# An antibody Fv against a HicB family antitoxin

## The starting design on its target

The starting design was an antibody Fv modelled against a bacterial HicB family antitoxin of a type II toxin-antitoxin system.

Target: MFSTYTAKYIKIKSGYMGQLVEWPEIITEGRNLEECREELKDVSQEMILAYRQQGKEIPAGGSLLGK

Starting design: VH: QVQLPESGPRLVKPSETLSLTCSVSGESISSAFSINTWIRQHPGKGLEWIGNIFNIGITNYSPSLKTRLTISIDTSKNQFYLRLNSATAADTAVYYCARRTRRSYSSGDFRSYQHVWGQGTTVTVSS VL: DIVMTQSPLSLPVTPGEPASISCRSSQSPVGSQPSKRLDWYLQKPGQSPQLLIYLVSKRFSGVPDRFSGSGSGTYFTLKISRVEAEDVGVYYCMQSGQLPRTFGQGTKVEIK

Co-folded model of the target and the binder:
């Protein structure tokens, strides 16, 4: 499945919080932007696998237009 | 500092239900996105993934066990559980719980990556 | 299911020498998406497994730099540049790019 999600980042006391715009349930943190981005990718992959096994519809991403 | 003691009966009779508890100490099970996993190791064999539950309640099960398998979570007790119905001798194994998390916002103690296994508990299915 | 095949299954080593363990998947663990979800674990005698390498090549916290991982597609390698006595145990690869998550059958490393 090809899907590109848009991440937004908010600076917090311990680093950054990251959230996918198109899939708001995916929220994570990182000490810096790179770690936060890596964690978002990891959690996204886990959620995609879980949704597929459960037969749930995966939210559409921003795809090629957003990037 | 995070520990994952497994507990439950060590001897299970065939056709009965194998039930195990993983107790999470040293952090809240619901404080950050986490993957709470059951793995087993048959005598003299390698590791087999059983299934997992995310702290938000979503489960993934091994297809070979799915029809007999329930993994659940109780955030108020800081525990997650394995229930495997209709046990057979083929279910004899050491059972491990394991927990993966990247960060916990609510802890104030920021870590890059956390991956912890319990000590394992031996379950024998025998008449 | 993706079958993970390790080679060798038994690896006697001499301390101070390099060691190499391979892990081959029956198909790409990523399916149609790019993903490098391949981990290595060590189970020392009498202990629970512990993570060594994740995402093919990233060392977990506290893992010595003599351990390195590499690979792509269906073929992955764990290398120990200079084996130490404490490195004995059973090494497992695991893919988590597709469900079910699957482990290799293990490679027993022991001092000869």
């Amino acid at each position: 499945m090809f899907s590109t999600y848009t991440a937004k980042y908010i600076k917090i006391k311990s680093g950054y919080m990251g959230q996918l715009v198109e899939w708001p349930e995916i929220i994570t943190e990182g000490r810096n932007l790179e770690e936060c981005r890596e964690e978002l990718k990891d959690v996204s992959q886990e959620m995609i696998l879980a949704y597929r096994q459960q037969g749930k519809e995966i939210p559409a991403g921003g795809s090629l237009l957003g990037k | 500092q995070v520990q994952l003691p497994e507990s439950g009966p060590r001897l299970v009779k065939p056709s009965e239900t194998l039930s195990l508890t993983c107790s999470v100490s040293g952090e809240s099970i619901s404080s950050a996105f986490s993957i709470n996993t059951w793995i087993r190791q048959h005598p003299g064999k390698g590791l087999e993934w059983i299934g997992n539950i995310f702290n938000i309640g979503i489960t993934n099960y091994s297809p070979s066990l799915k029809t007999r398998l329930t993994i659940s979570i109780d955030t108020s007790k800081n525990q997650f559980y394995l229930r495997l119905n209709s046990a057979t001798a083929a279910d004899t194994a050491v059972y491990y719980c394991a927990r993966r998390t990247r960060r916990s916002y609510s802890s104030g103690d920021f870590r890059s990556y956390q991956h912890v296994w319990g000590q394992g508990t031996t379950v024998t299915v025998s008449s | 299911d993706i079958v993970m095949t390790q080679s060798p299954l038994s690896l006697p080593v001499t301390p101070g020498e390099p060691a190499s363990i391979s892990c081959r998947s029956s198909q790409s663990p990523v399916g149609s998406q790019p993903s490098k979800r391949l981990d290595w674990y060590l189970q020392k005698p009498g202990q629970s497994p512990q993570l060594l390498i994740y995402l093919v090549s990233k060392r977990f916290s506290g893992v010595p730099d003599r351990f390195s991982g590499s690979g792509s597609g269906t073929y992955f390698t764990l290398k120990i540049s200079r084996v130490e006595a404490e490195d004995v145990g059973v090494y497992y690869c695991m893919q988590s790019g597709q469900l079910p998550r699957t482990f290799g059958q293990g490679t027993k490393v022991e001092i000869k």

Numbering runs sequentially along each chain, without an antibody scheme, and binder residues are marked heavy or light. All structures and outcomes were computed predictions, untested by experiment.

The Fv lay along a target helix. Heavy Phe33, Phe54, Ile56 and Ile58 gathered around target Met47, while heavy Arg102, light Arg37 and light Arg101 formed salt bridges along the acidic stretch of target Glu39, Asp42 and Glu46. Heavy CDR3 also reached the target strand at Glu29 and Gly30. Each round applied its swaps to the baseline, the best design so far.

## Heavy CDR2 and the surrounding loops

In the first round, heavy Phe54Lys/Arg103His was predicted to be worse than the baseline. Heavy Phe54 had packed against target Glu46, Met47 and Ala50, and heavy Arg103 against Glu29 and Gly30. The variant could not be placed with confidence. Lysine plausibly suited the largely nonpolar patch poorly, but the swaps were not tested separately.

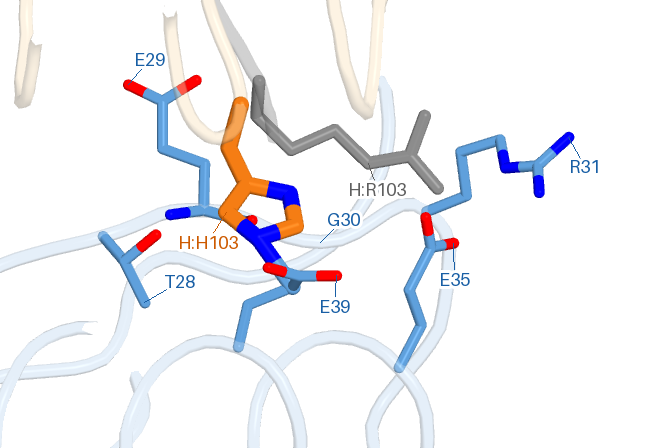
Heavy Arg103His near target Glu29 and Gly30, with the old side chain gray, the new one orange and target residues blue. Throughout, dashed lines are the polar contacts of just the one model drawn; the description keeps to bonds found in a majority of the models.

The predicted binding call for light Ser32Asp was a gain, and this became the baseline. The serine had made no stable contact, and the aspartate only grazed target Phe2. The binder shifted on the target, but so slight a contact did not explain the result.

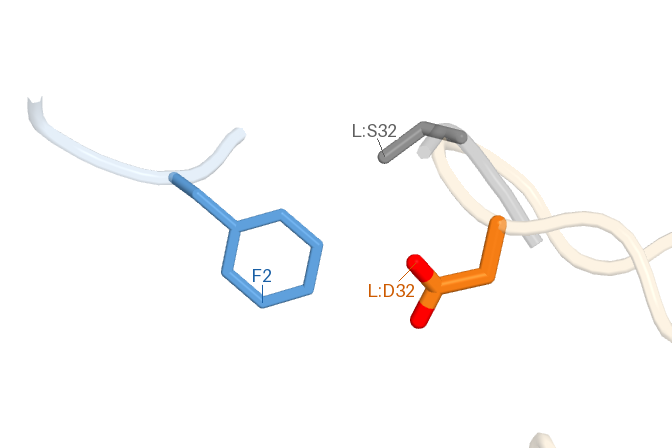
Light Ser32Asp near target Phe2, with the old binder laid onto the new pose.

Binding after heavy Ile56Asn was tentatively predicted to fall. Isoleucine had packed on target Met47, whereas asparagine only brushed Met47 and Glu25. Heavy Asn60 gained a hydrogen bond to the target Ala50 backbone, which apparently did not offset the lost hydrophobic packing.

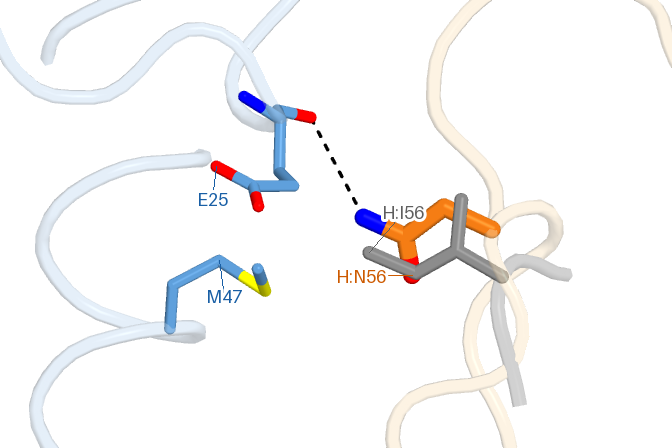
Heavy Ile56Asn beside target Glu25 and Met47.

Heavy Ile58Val/Arg100Asn was computed to be about equivalent to the baseline and was not kept. Valine preserved the packing on target Met47 and Tyr51, while asparagine gave up the baseline's salt bridges from heavy Arg100 to target Glu39 and Asp42. The pose moved, heavy Phe33 reached target Glu46 and heavy Asn60 bonded to the Ala50 backbone, perhaps compensating.

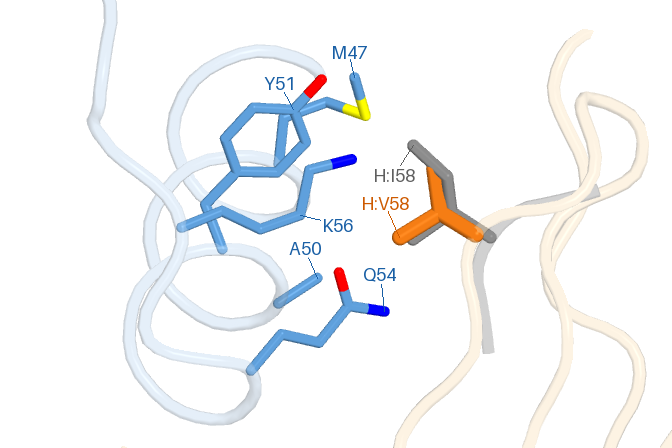
Heavy Ile58Val beside target Met47, Ala50 and Tyr51.

## Heavy CDR3 along the strand

For heavy Arg103Pro/Arg111Asn, the predicted call was a gain, and both swaps were carried forward. Heavy Arg103 had by then only skimmed target Glu29, whereas proline packed on Glu39. Neither residue at heavy 111 held a steady contact. Heavy Tyr105 gained packing and a backbone hydrogen bond at target Glu29, and heavy Arg102 reached Val43, although other contacts, including the bridge from heavy Arg100 to Asp42, disappeared. Proline may have stiffened the loop favorably, but neither swap could be credited alone.

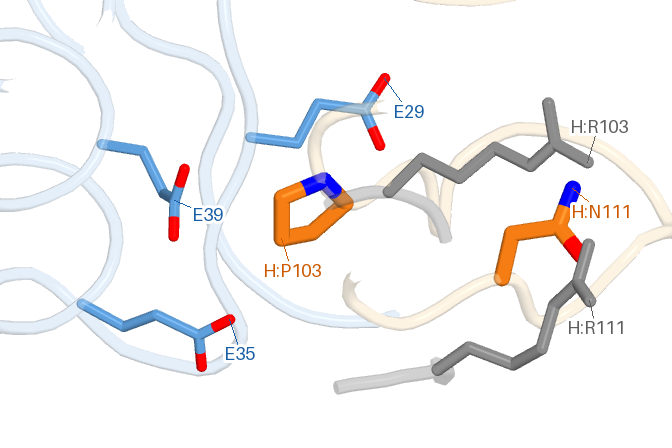
Heavy Arg103Pro/Arg111Asn, with target Glu29, Glu35 and Glu39.

Modelled binding after heavy Ser104Glu/Tyr105Leu appeared reduced. Heavy Ser104 had scarcely met target Glu29, but heavy Tyr105 had lain across Ser14, Glu29, Gly30 and Arg31, hydrogen bonding to Glu35 and, through backbone, to Glu29. Neither replacement kept a stable contact, the pose shifted, and heavy Ser106 lost its bonds to target Glu29. Loss of the ring or repulsion from the added acid could have been responsible.

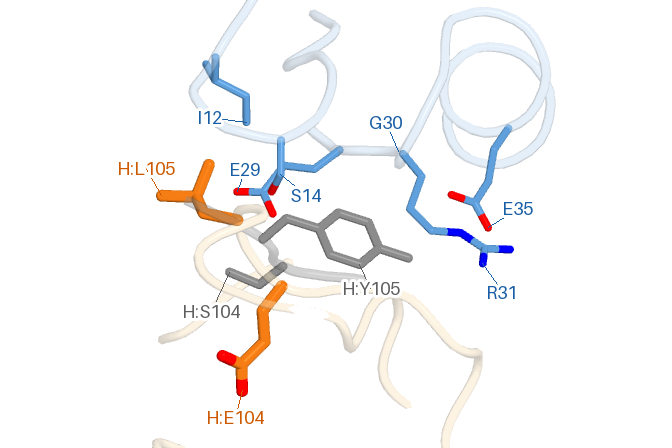
Heavy Ser104Glu/Tyr105Leu near target Ser14, Glu29, Gly30, Arg31 and Glu35.

Heavy Ser104Tyr was predicted to be roughly level with the baseline, which stood. Like serine, tyrosine made only glancing contact with target Glu29. Heavy Tyr105 traded its packing on target Glu29, Gly30 and Arg31 for Lys13, and heavy Phe110 took up Arg31, so the added bulk seemed merely to redistribute contacts.

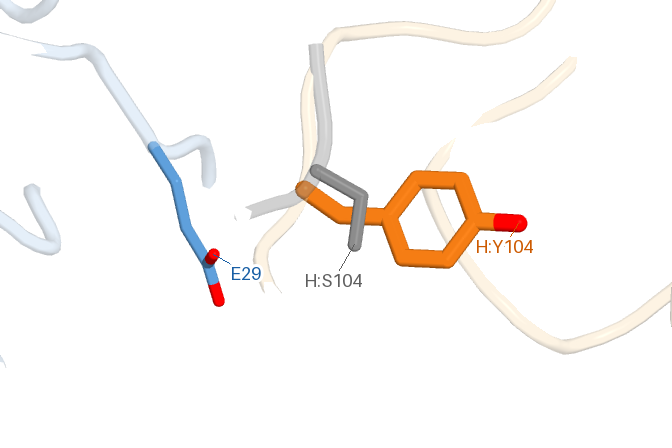
Heavy Ser104Tyr beside target Glu29.

The computed call for heavy Tyr105Asn was a loss. Asparagine retained none of the tyrosine's steady contacts, and the damage spread: heavy Pro103 left target Glu39, and heavy Ser106 lost its backbone bond to Glu29. This single swap suggested that a small polar group could not replace a ring broad enough to cover the strand and long enough to reach target Glu35.

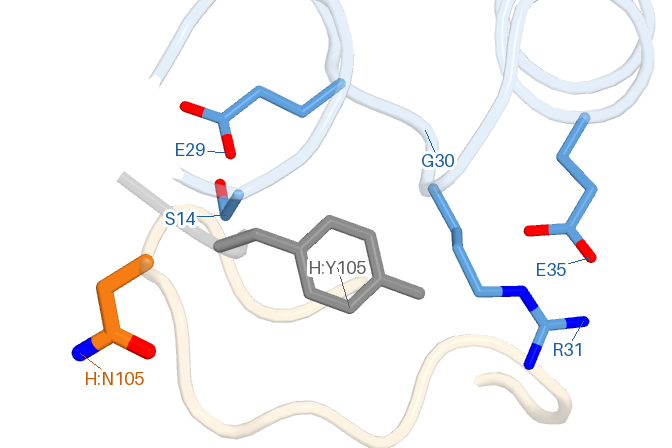
Heavy Tyr105Asn near target Ser14, Glu29, Gly30, Arg31 and Glu35.

## The acidic face of the helix

Binding after heavy Phe54Tyr was tentatively predicted to be unchanged, and phenylalanine stayed. The ring still packed on target Glu46, Met47 and Ala50, and its hydroxyl added a hydrogen bond to Glu46. Elsewhere, light Asp32 lost a salt bridge to target Arg52 that was present in this baseline. Either aromatic ring seemed adequate.

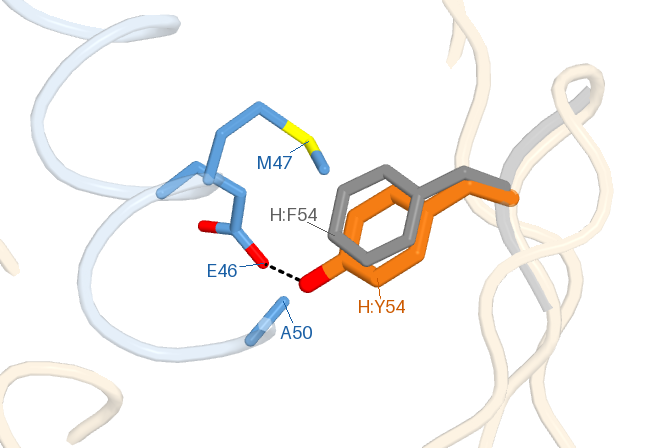
Heavy Phe54Tyr against target Glu46, Met47 and Ala50.

Against the baseline, light Arg101His was modelled as worse. Arginine had formed a salt bridge with target Glu46, whereas histidine hardly reached Glu46 or Leu49. Being shorter and mostly uncharged at neutral pH, it was probably a poor partner for the carboxylate.

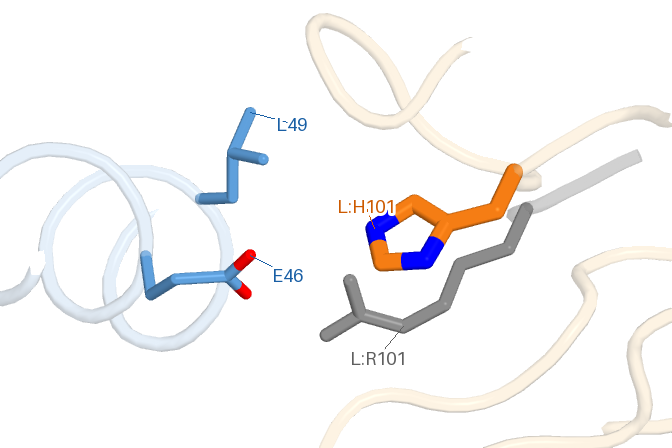
Light Arg101His near target Glu46 and Leu49.

The predicted call for heavy Arg102Gly was a loss. Arginine had bridged target Glu39 and Asp42 and packed on Val43, while glycine kept only a faint contact with Glu39. Heavy Arg100 took over the salt bridges, yet heavy Tyr105 lost its bond to target Glu35 and heavy Ser106 its backbone bond to Glu29. Restoring the charge pairing apparently could not make up for an emptier, more flexible loop.

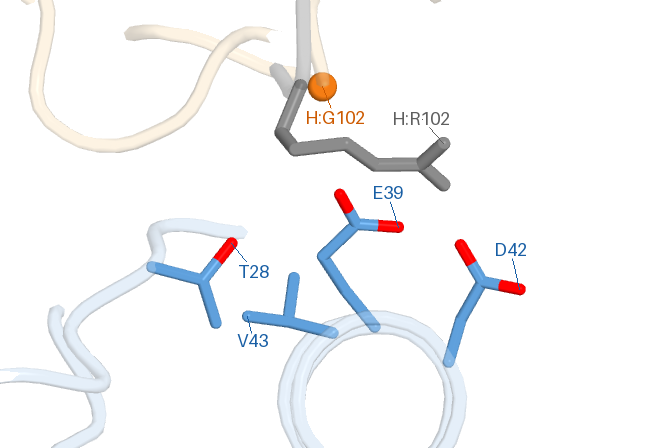
Heavy Arg102Gly near target Glu39, Asp42 and Val43.

Binding after heavy Arg102Tyr was tentatively predicted to improve, making this the baseline. Tyrosine gave up the arginine's salt bridges but hydrogen bonded to target Asp42 and packed on Asp42 and Val43. Heavy Arg100 again paired with target Asp42, while light Asp32 lost Arg52. Taken with the glycine result, this suggested that the position needed bulk against the helix more than a charge of its own.

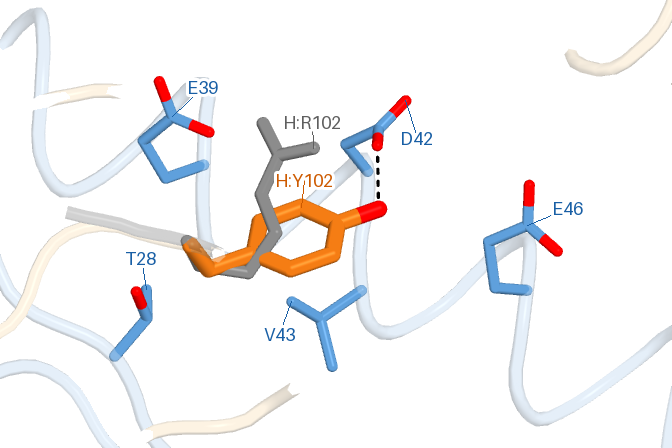
Heavy Arg102Tyr near target Glu39, Asp42 and Val43.

## Around target Met47 and Ala50

Heavy Ile56Asn/Tyr105Pro was predicted to be far worse than the baseline. Asparagine again scarcely reached target Met47, and proline packed on Met17 and Ile27 in place of the tyrosine's site around Glu29. The pose shifted, and heavy Phe54 and Ile58 also left target Met47. Disturbing the helix and strand contacts together probably accounted for the size of the drop.

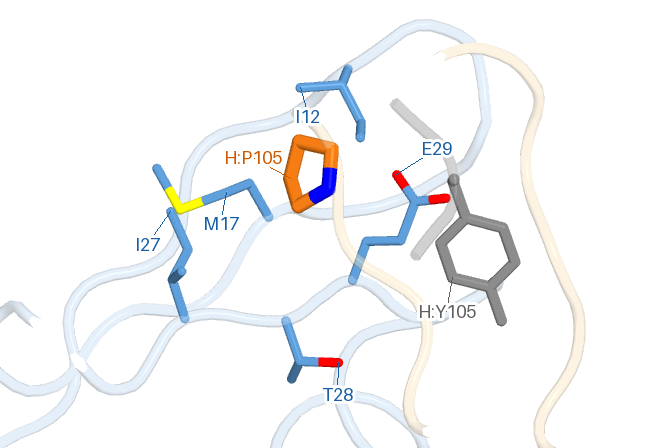
Heavy Tyr105Pro near target Met17, Ile27 and Glu29, with the old binder laid onto the new pose.

For heavy Ile56Asn/Asn60Ser, the computed call was a loss. Serine still packed on target Ala50 but lacked the hydrogen bonds that heavy Asn60 had made to the Ala50 backbone and Gln53. Heavy Asn56 barely met target Met47, and heavy Ile58 lost its packing there.

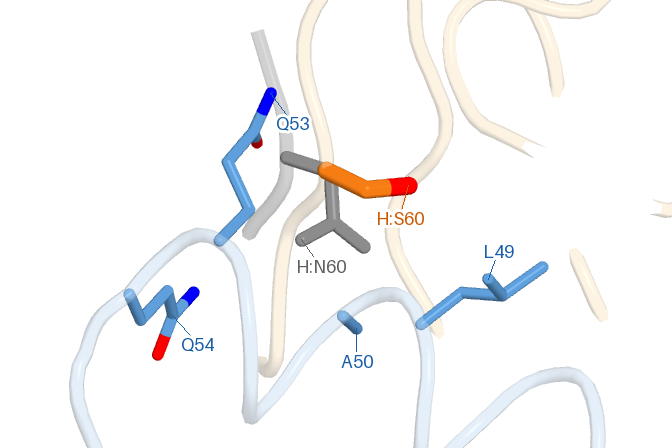
Heavy Asn60Ser beside target Ala50 and Gln53.

Modelled binding after heavy Asn60Ser/light Val56Ala appeared unchanged, and the baseline was retained. Serine only brushed target Ala50 and Gln53, heavy Ile58 again left Met47, and neither residue at light 56 engaged the target steadily. The hydrogen bonds of heavy Asn60 thus seemed dispensable, pointing to heavy Ile56Asn as the likelier cause of the preceding loss.

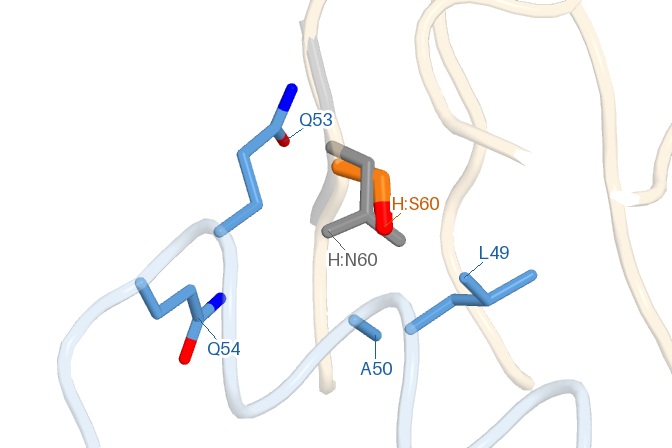
Heavy Asn60Ser with target Leu49, Ala50, Gln53 and Gln54.

## The interface as a whole

The best design combined light Ser32Asp with heavy Arg102Tyr/Arg103Pro/Arg111Asn. It was predicted to be far better than the start, with a confidently modelled interface.

Final design: VH: QVQLPESGPRLVKPSETLSLTCSVSGESISSAFSINTWIRQHPGKGLEWIGNIFNIGITNYSPSLKTRLTISIDTSKNQFYLRLNSATAADTAVYYCARRTYPSYSSGDFNSYQHVWGQGTTVTVSS VL: DIVMTQSPLSLPVTPGEPASISCRSSQSPVGDQPSKRLDWYLQKPGQSPQLLIYLVSKRFSGVPDRFSGSGSGTYFTLKISRVEAEDVGVYYCMQSGQLPRTFGQGTKVEIK

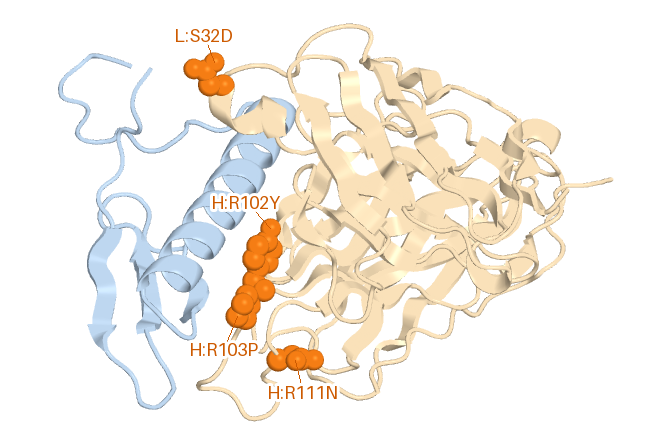
The final complex, with the target pale blue, the binder pale orange and side chains that differ from the start as orange spheres.

The predictions favored hydrophobic cover for target Met47, with an aromatic ring at heavy 54, isoleucine at heavy 56 and a branched aliphatic residue at heavy 58. Along the acidic face, they favored arginine at light 101 for target Glu46, and tyrosine at heavy 102 against Asp42 and Val43. Light Arg37, heavy Arg100 and light Lys58 supplied further salt bridges to that face, though none was tested alone. At the strand, the preferred arrangement had tyrosine at heavy 105 spanning target Glu29 to Arg31, with heavy Pro103 resting on Glu39. Light Asp32 was also favored, for unclear reasons.

Heavy 60 and 104 appeared more forgiving. The predictions argued against asparagine at heavy 56, histidine at light 101, glycine at heavy 102 and the nonaromatic replacements tried at heavy 105.